The starting design was a nanobody that sat against a DUF7793 domain-containing protein from Flavobacteriaceae, using all three CDRs and part of its framework. The structures here were computed rather than measured, so every effect on binding is a prediction.

Target: MKKSFENSYATYSLVNNILCVSYKKGQLITLPAAKKIVSDRLRLQDHISLPVLCNISDFQYANYAARNYLAHTGSLLTQAVAIVCADIEQQSMSTYFIDVCVPSVPTRVFLDEPSAFQFLHNYKKVRL

Starting nanobody: QVKLQQSGGGLVQPGGSLRLSCAASESIFSFLAMGWYRQAPGNQRELVATIIGKDKTFYADSVKGRFTISRDNAKNTVYLQMNNLEPGDTAVYYCNLERLLGDGPSREYWGQGTQVTVSS

Backbone model:
Amino acid sequence: MKKSFENSYATYSLVNNILCVSYKKGQLITLPAAKKIVSDRLRLQDHISLPVLCNISDFQYANYAARNYLAHTGSLLTQAVAIVCADIEQQSMSTYFIDVCVPSVPTRVFLDEPSAFQFLHNYKKVRL
Amino acid sequence: QVKLQQSGGGLVQPGGSLRLSCAASESIFSFLAMGWYRQAPGNQRELVATIIGKDKTFYADSVKGRFTISRDNAKNTVYLQMNNLEPGDTAVYYCNLERLLGDGPSREYWGQGTQVTVSS
């Protein structure tokens, strides 16, 4: 069964037991949007906790209320979060937001998906 | 405590223009994002325009091409220039500033609101 989903704000796909969320271009993320993004992620996860990759390369803006929600309540059923940025400016801003919002789970910022997947691999469930 | 004092607004005919101002009580270099929200009766408050960092701007689709957000660092003031106004722009407009750095309990500050009414 294909494990992907799309709404107005993001696309979701399951890749090797890592949930990938890619934010869509042109969207303004306020609190209602953040709640929808999390709600749809939780439905896709069906009670299974997963490491999450958030690709924000096409992302424009989330206001403070949305960012704070994503960092705390939005961490439900996540083991760790990797944020993939398009450039160093986006990376610096994301690192600052992590320092301010203090996410509930291990959260790191990357400039490429391969490095992000390597980080998240450490948080996959350990057999036995 | 940062204080935000709004000015501008009022009654204007369709197609007209207004400029809203939001003066902060301290340097706006302290703020990551500076924006304008609006709320019409019975509706939720919605983001209209924001400046992020030095000069990155974002506009809601409904105002794109008609509204321009700007700032004057010397006056610690954020502006919203509203052109070609339509009756659907009628709302109370609020400025909002999000702190870049600092230890205070608040990360956001809101202006008192100013009424904009577009009617014939």

Numbering runs sequentially along each chain, without an antibody scheme. The binder's Ala33, Leu47, Thr50 and Ile52 gathered around target Tyr61, while its Tyr37 hydrogen-bonded to target Asn63. In CDR1, Leu32 rested on target Met93 and Phe97. CDR3 lay across target Tyr64, Tyr96 and Val100, and its Glu98 formed a salt bridge with target Arg67.

With E98M in CDR3, the variant ranked worse and was dropped. Glu98 had lain against target Tyr64 and paired with Arg67. Methionine cannot form that salt bridge, a plausible cause, but the variant could not be placed reliably on the target, so its contacts are unknown.

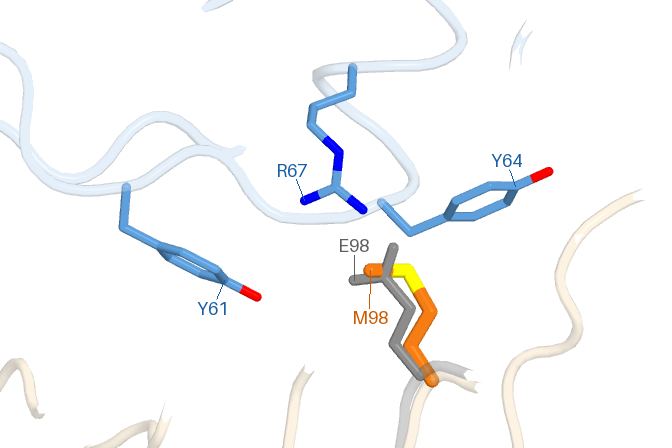
E98M laid onto the earlier pose near target Tyr61, Tyr64 and Arg67, with the old side chain gray, the new one orange and target residues blue. These views use one predicted model apiece and draw its polar contacts as dashes; a bond that most other predictions lack is treated as absent in the text.

Swapping T50I and I52V together in CDR2 increased predicted affinity, giving a new best design. Both positions still touched target Tyr61, and binder Glu98 gained a hydrogen bond to it. Isoleucine offers the ring more nonpolar surface than threonine, and the smaller valine may have made room, though neither swap can be credited alone.

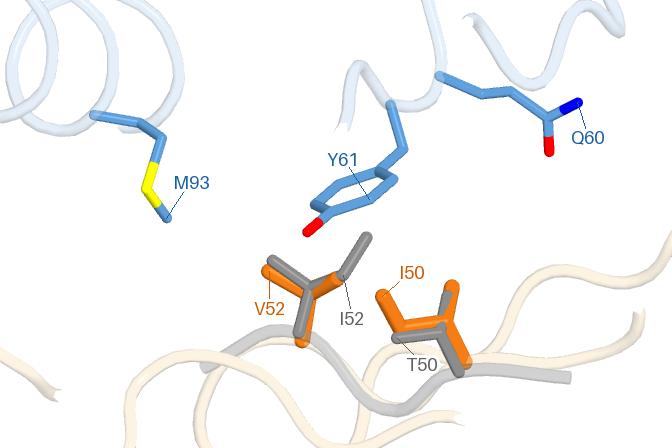
T50I and I52V with target Gln60, Tyr61 and Met93.

L32Y in CDR1 ranked better and was kept. Like the leucine, the tyrosine lay against target Met93 and Phe97, where an aromatic ring may fit well. Elsewhere the binder lost some packing on target Tyr61, Tyr96 and Tyr64, so the contacts alone don't explain the gain.

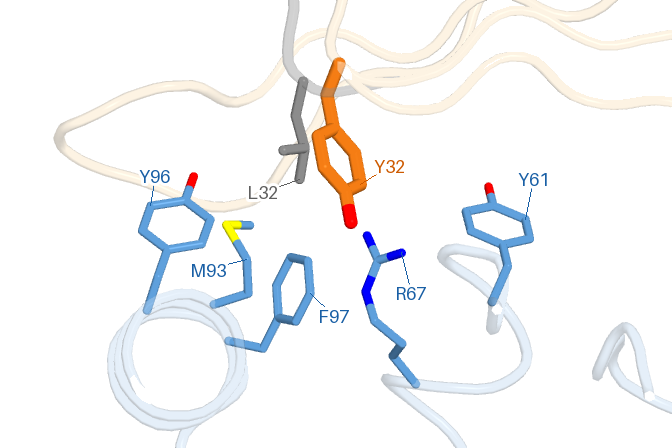
L32Y among target Tyr61, Arg67, Met93, Tyr96 and Phe97.

Predicted binding was far weaker with I50S, so Ile50 stayed. Serine only grazed target Tyr61, where isoleucine had packed, and binder Glu98 lost its hydrogen bond to that residue. The small polar side chain probably left the ring poorly covered, and new contacts from binder Phe58 and Leu100 did not compensate.

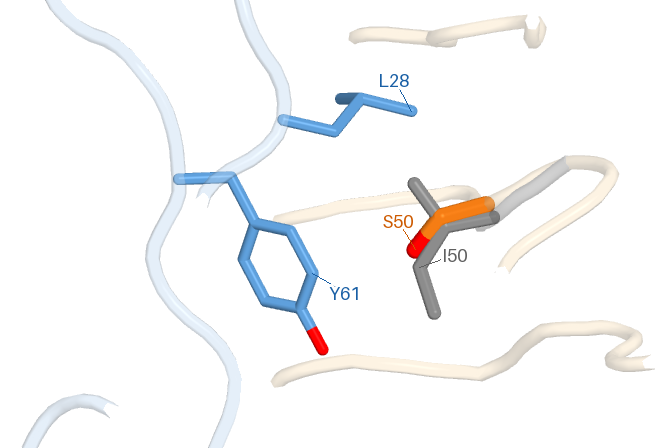
I50S beside target Leu28 and Tyr61.

L100R in CDR3 was predicted to be helpful and joined the best design so far. Leucine had packed against target Tyr96 and Phe97, whereas arginine just brushed Tyr96. Binder Tyr32 moved from target Met93 and Phe97 onto Tyr96, while binder Phe58 picked up target Tyr61 and Glu98 picked up target Tyr64. The benefit may have come from this rearrangement.

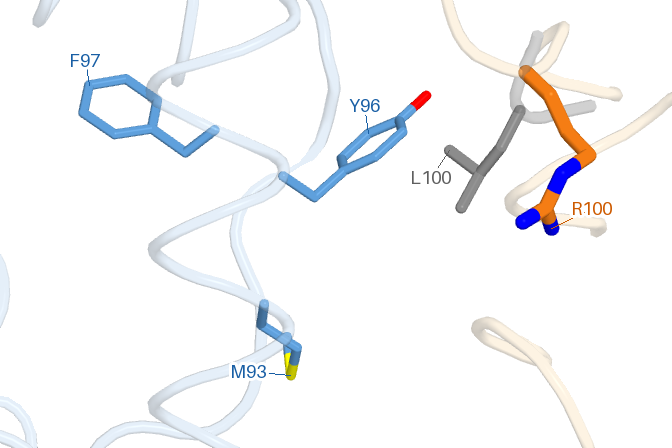
L100R near target Met93, Tyr96 and Phe97.

S106A in CDR3 was predicted to be harmless, with no real gain, and was not kept. Neither serine nor alanine touched the target consistently in this design.

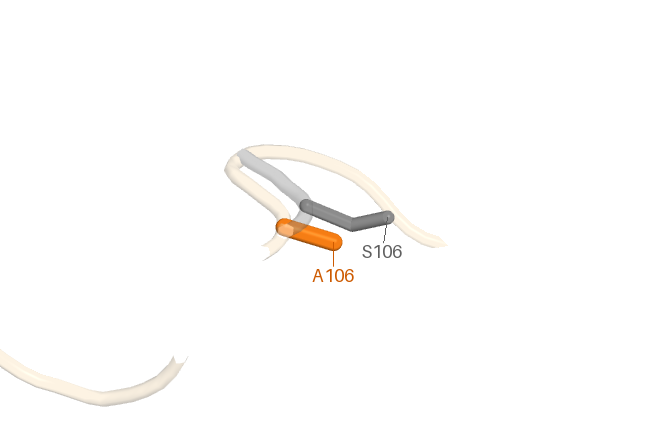
S106A, with no target residue close enough to draw.

The variant combining Y32E in CDR1 and F58Y in CDR2 was expected to be a much weaker binder and was discarded. Glu32 still reached target Tyr96, and Tyr58 added target Leu28 to the Gln60 and Tyr61 contacts that phenylalanine had made. Replacing an aromatic partner for Tyr96 with a charge seems the likelier problem, but the swaps were not separated.

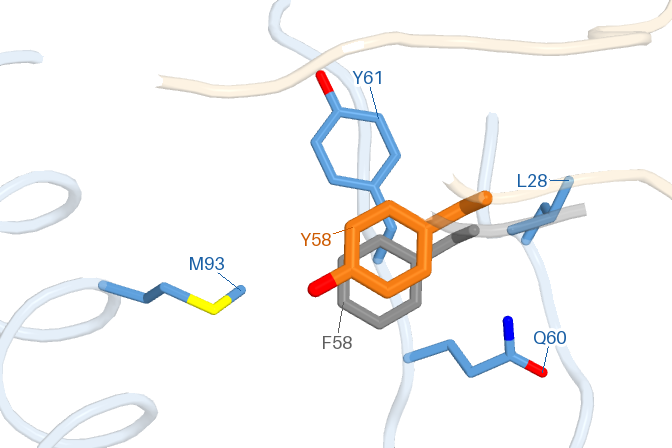
F58Y with target Leu28, Gln60, Tyr61 and Met93.

D103P left predicted affinity about the same, so Asp103 remained. This CDR3 position had no lasting target contact with either residue, and it apparently tolerated proline's restricted backbone.

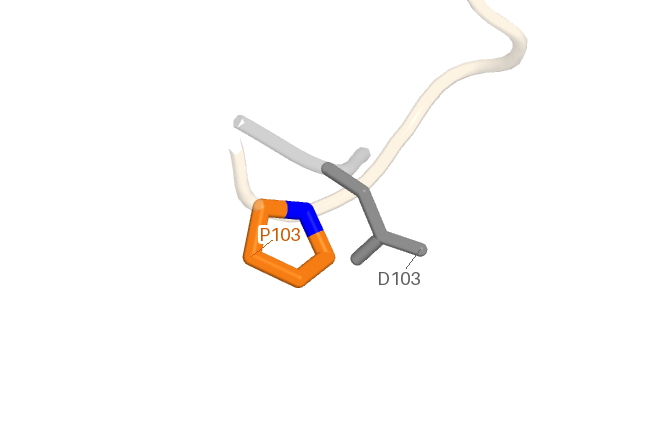
D103P, with no target residue within drawing range.

Together, L101I and R107W in CDR3 ranked far worse and were set aside. Leu101 had rested on target Asp99 and Val100, while isoleucine only skimmed Tyr96. Trp107 kept arginine's packing on target Tyr64, hydrogen-bonded to it and also reached Val100. Losing the leucine's contacts or accommodating the bulky indole may have outweighed those additions.

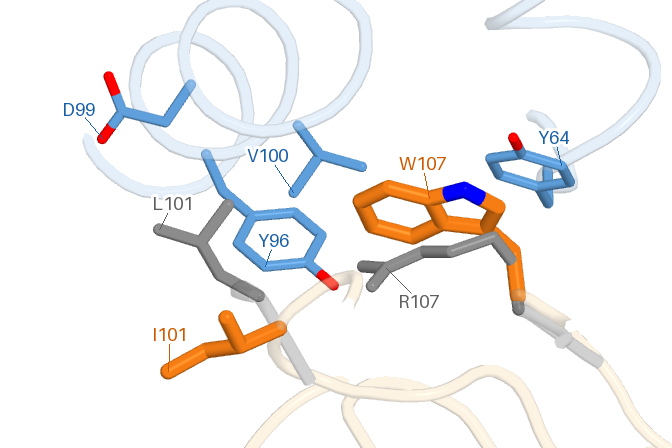
L101I and R107W with target Tyr64, Tyr96, Asp99 and Val100.

Predicted affinity decreased sharply with I50L plus L101V, and neither was carried forward. Leu50 still met target Tyr61, but binder Leu47 left that ring for target Thr30. Val101 sat on target Tyr96 instead of Asp99 and Val100. Both swaps preserved hydrophobicity, which suggests that shape mattered at one or both sites.

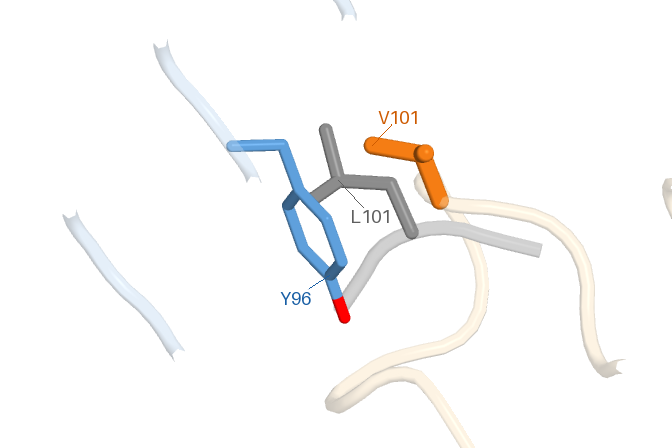
L101V beside target Tyr96, with the old binder laid onto the new pose.

On its own, Y32R was predicted to be very harmful, so the binder kept Tyr32. Arginine still packed on target Tyr96, and binder Leu47 gained target Thr30, so lost contacts don't account for the drop. A flexible, charged side chain probably suited this surface less well than a ring, consistent with the variant carrying Glu32.

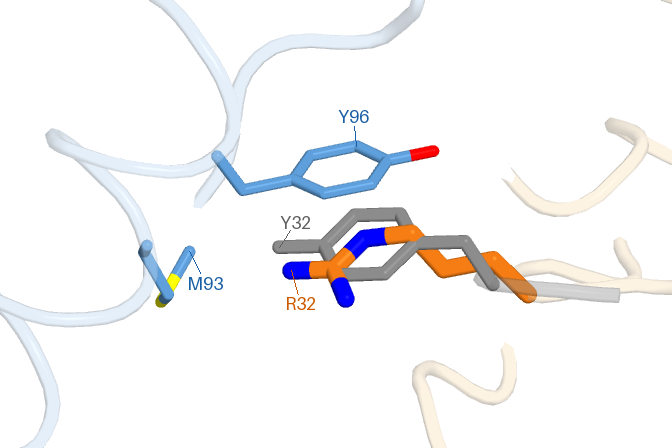
Y32R near target Met93 and Tyr96.

I28T in CDR1 ranked about level with the best design so far and was not adopted. Neither residue made regular contact with the target, which fits the lack of effect.

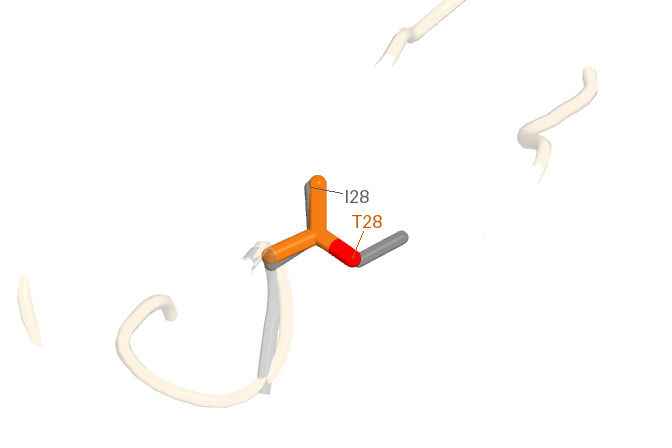
I28T, with no target residue near enough to show.

With F29S in CDR1 and P105R in CDR3, predicted binding was stronger, and both were retained. Position 29 stayed off the interface, and Arg105 lightly touched target Val100, where proline had made no stable contact. Binder Glu98 and Arg100 gained packing on target Tyr96, and Arg100 also reached Val100. Meanwhile binder Arg99 lost a backbone hydrogen bond to Tyr96, and Leu101 left target Asp99 and Val100. Removing proline may have let CDR3 resettle, though either swap could have contributed.

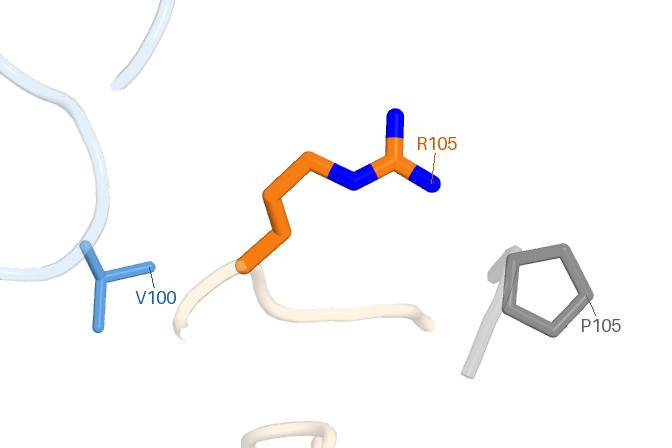
P105R near target Val100, with the old binder laid onto the new pose.

The CDR3 pair S106T and E108S ranked much worse and was rejected. By now binder Ser106 made a backbone hydrogen bond to target Tyr64, and Glu108 lay against the same residue. Thr106 merely brushed target Arg67, Ser108 had no consistent contact, and the nanobody adopted a different pose. Losing the hold on Tyr64 may explain the shift.

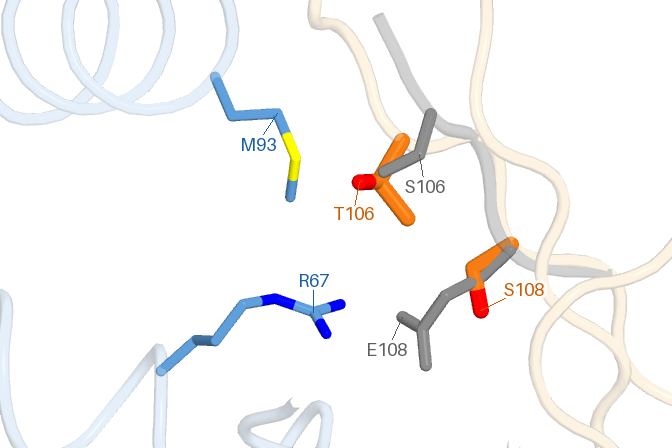
S106T and E108S with target Arg67 and Met93, the old binder laid onto the new pose.

Combining I50L with R100S gave far weaker predicted binding, leaving the best design so far unchanged. Leu50 still contacted target Tyr61, but Ser100 hardly reached target Tyr96 and Val100, which arginine had covered. Serine was probably too short, although I50L had now appeared in two poorly ranked pairs and may share the blame.

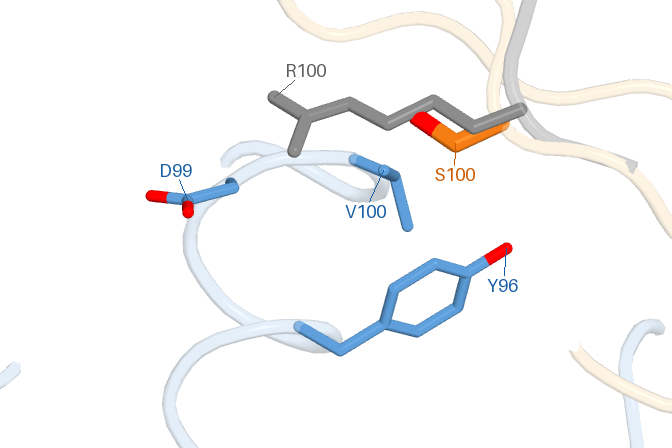
R100S near target Tyr96, Asp99 and Val100.

S106R decreased predicted affinity, so serine stayed. Arginine packed against target Tyr64 and Val100 in place of the backbone hydrogen bond, but brought its positive charge near target Arg67. Binder Glu98 and Glu108 both lost their packing on Tyr64. Repulsion and crowding likely outweighed a new salt bridge between binder Arg100 and target Asp99.

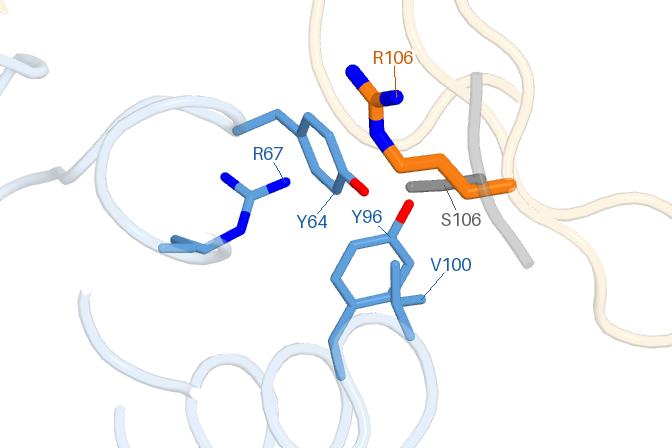
S106R among target Tyr64, Arg67, Tyr96 and Val100.

The best design overall carried F29S, L32Y, T50I, I52V, L100R and P105R. It ranked far better than the start, and its interface was predicted with confidence.

Final nanobody: QVKLQQSGGGLVQPGGSLRLSCAASESISSFYAMGWYRQAPGNQRELVAIIVGKDKTFYADSVKGRFTISRDNAKNTVYLQMNNLEPGDTAVYYCNLERRLGDGRSREYWGQGTQVTVSS

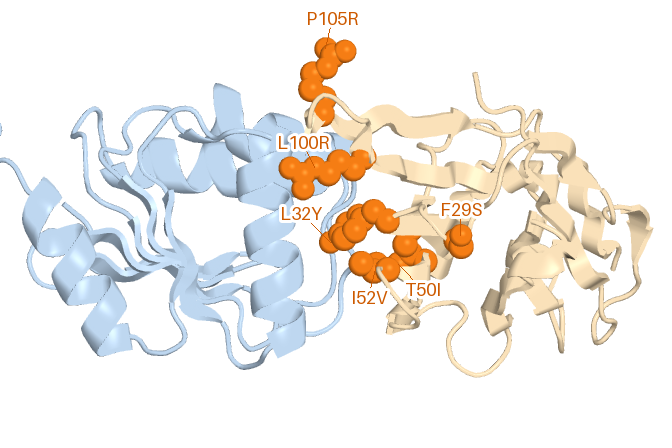
The final complex, with the target pale blue, the binder pale orange and side chains that differ from the start shown as orange spheres.

Against this target, the predictions favor a binder that covers three tyrosines. Target Tyr61 suits nonpolar packing from binder Leu47, Ile50, Val52 and Phe58, with Tyr37 hydrogen-bonding to nearby target Asn63. Target Tyr96 suits an aromatic ring at binder position 32 and a long arginine at 100 that also reaches target Val100. Target Tyr64 is held by binder Glu98, Glu108 and the backbone of a small residue at 106, while Glu98 also pairs with target Arg67 and hydrogen-bonds to Tyr96.

The predictions argue against serine at binder position 50, a charge at 32, losing the acid at 98, and a bulky positive residue beside target Arg67. Leucine at 50, serine at 100 or 108, and beta-branched residues at 101 also look risky, though they were only tried in pairs. Single swaps at positions that were not touching the target made little predicted difference.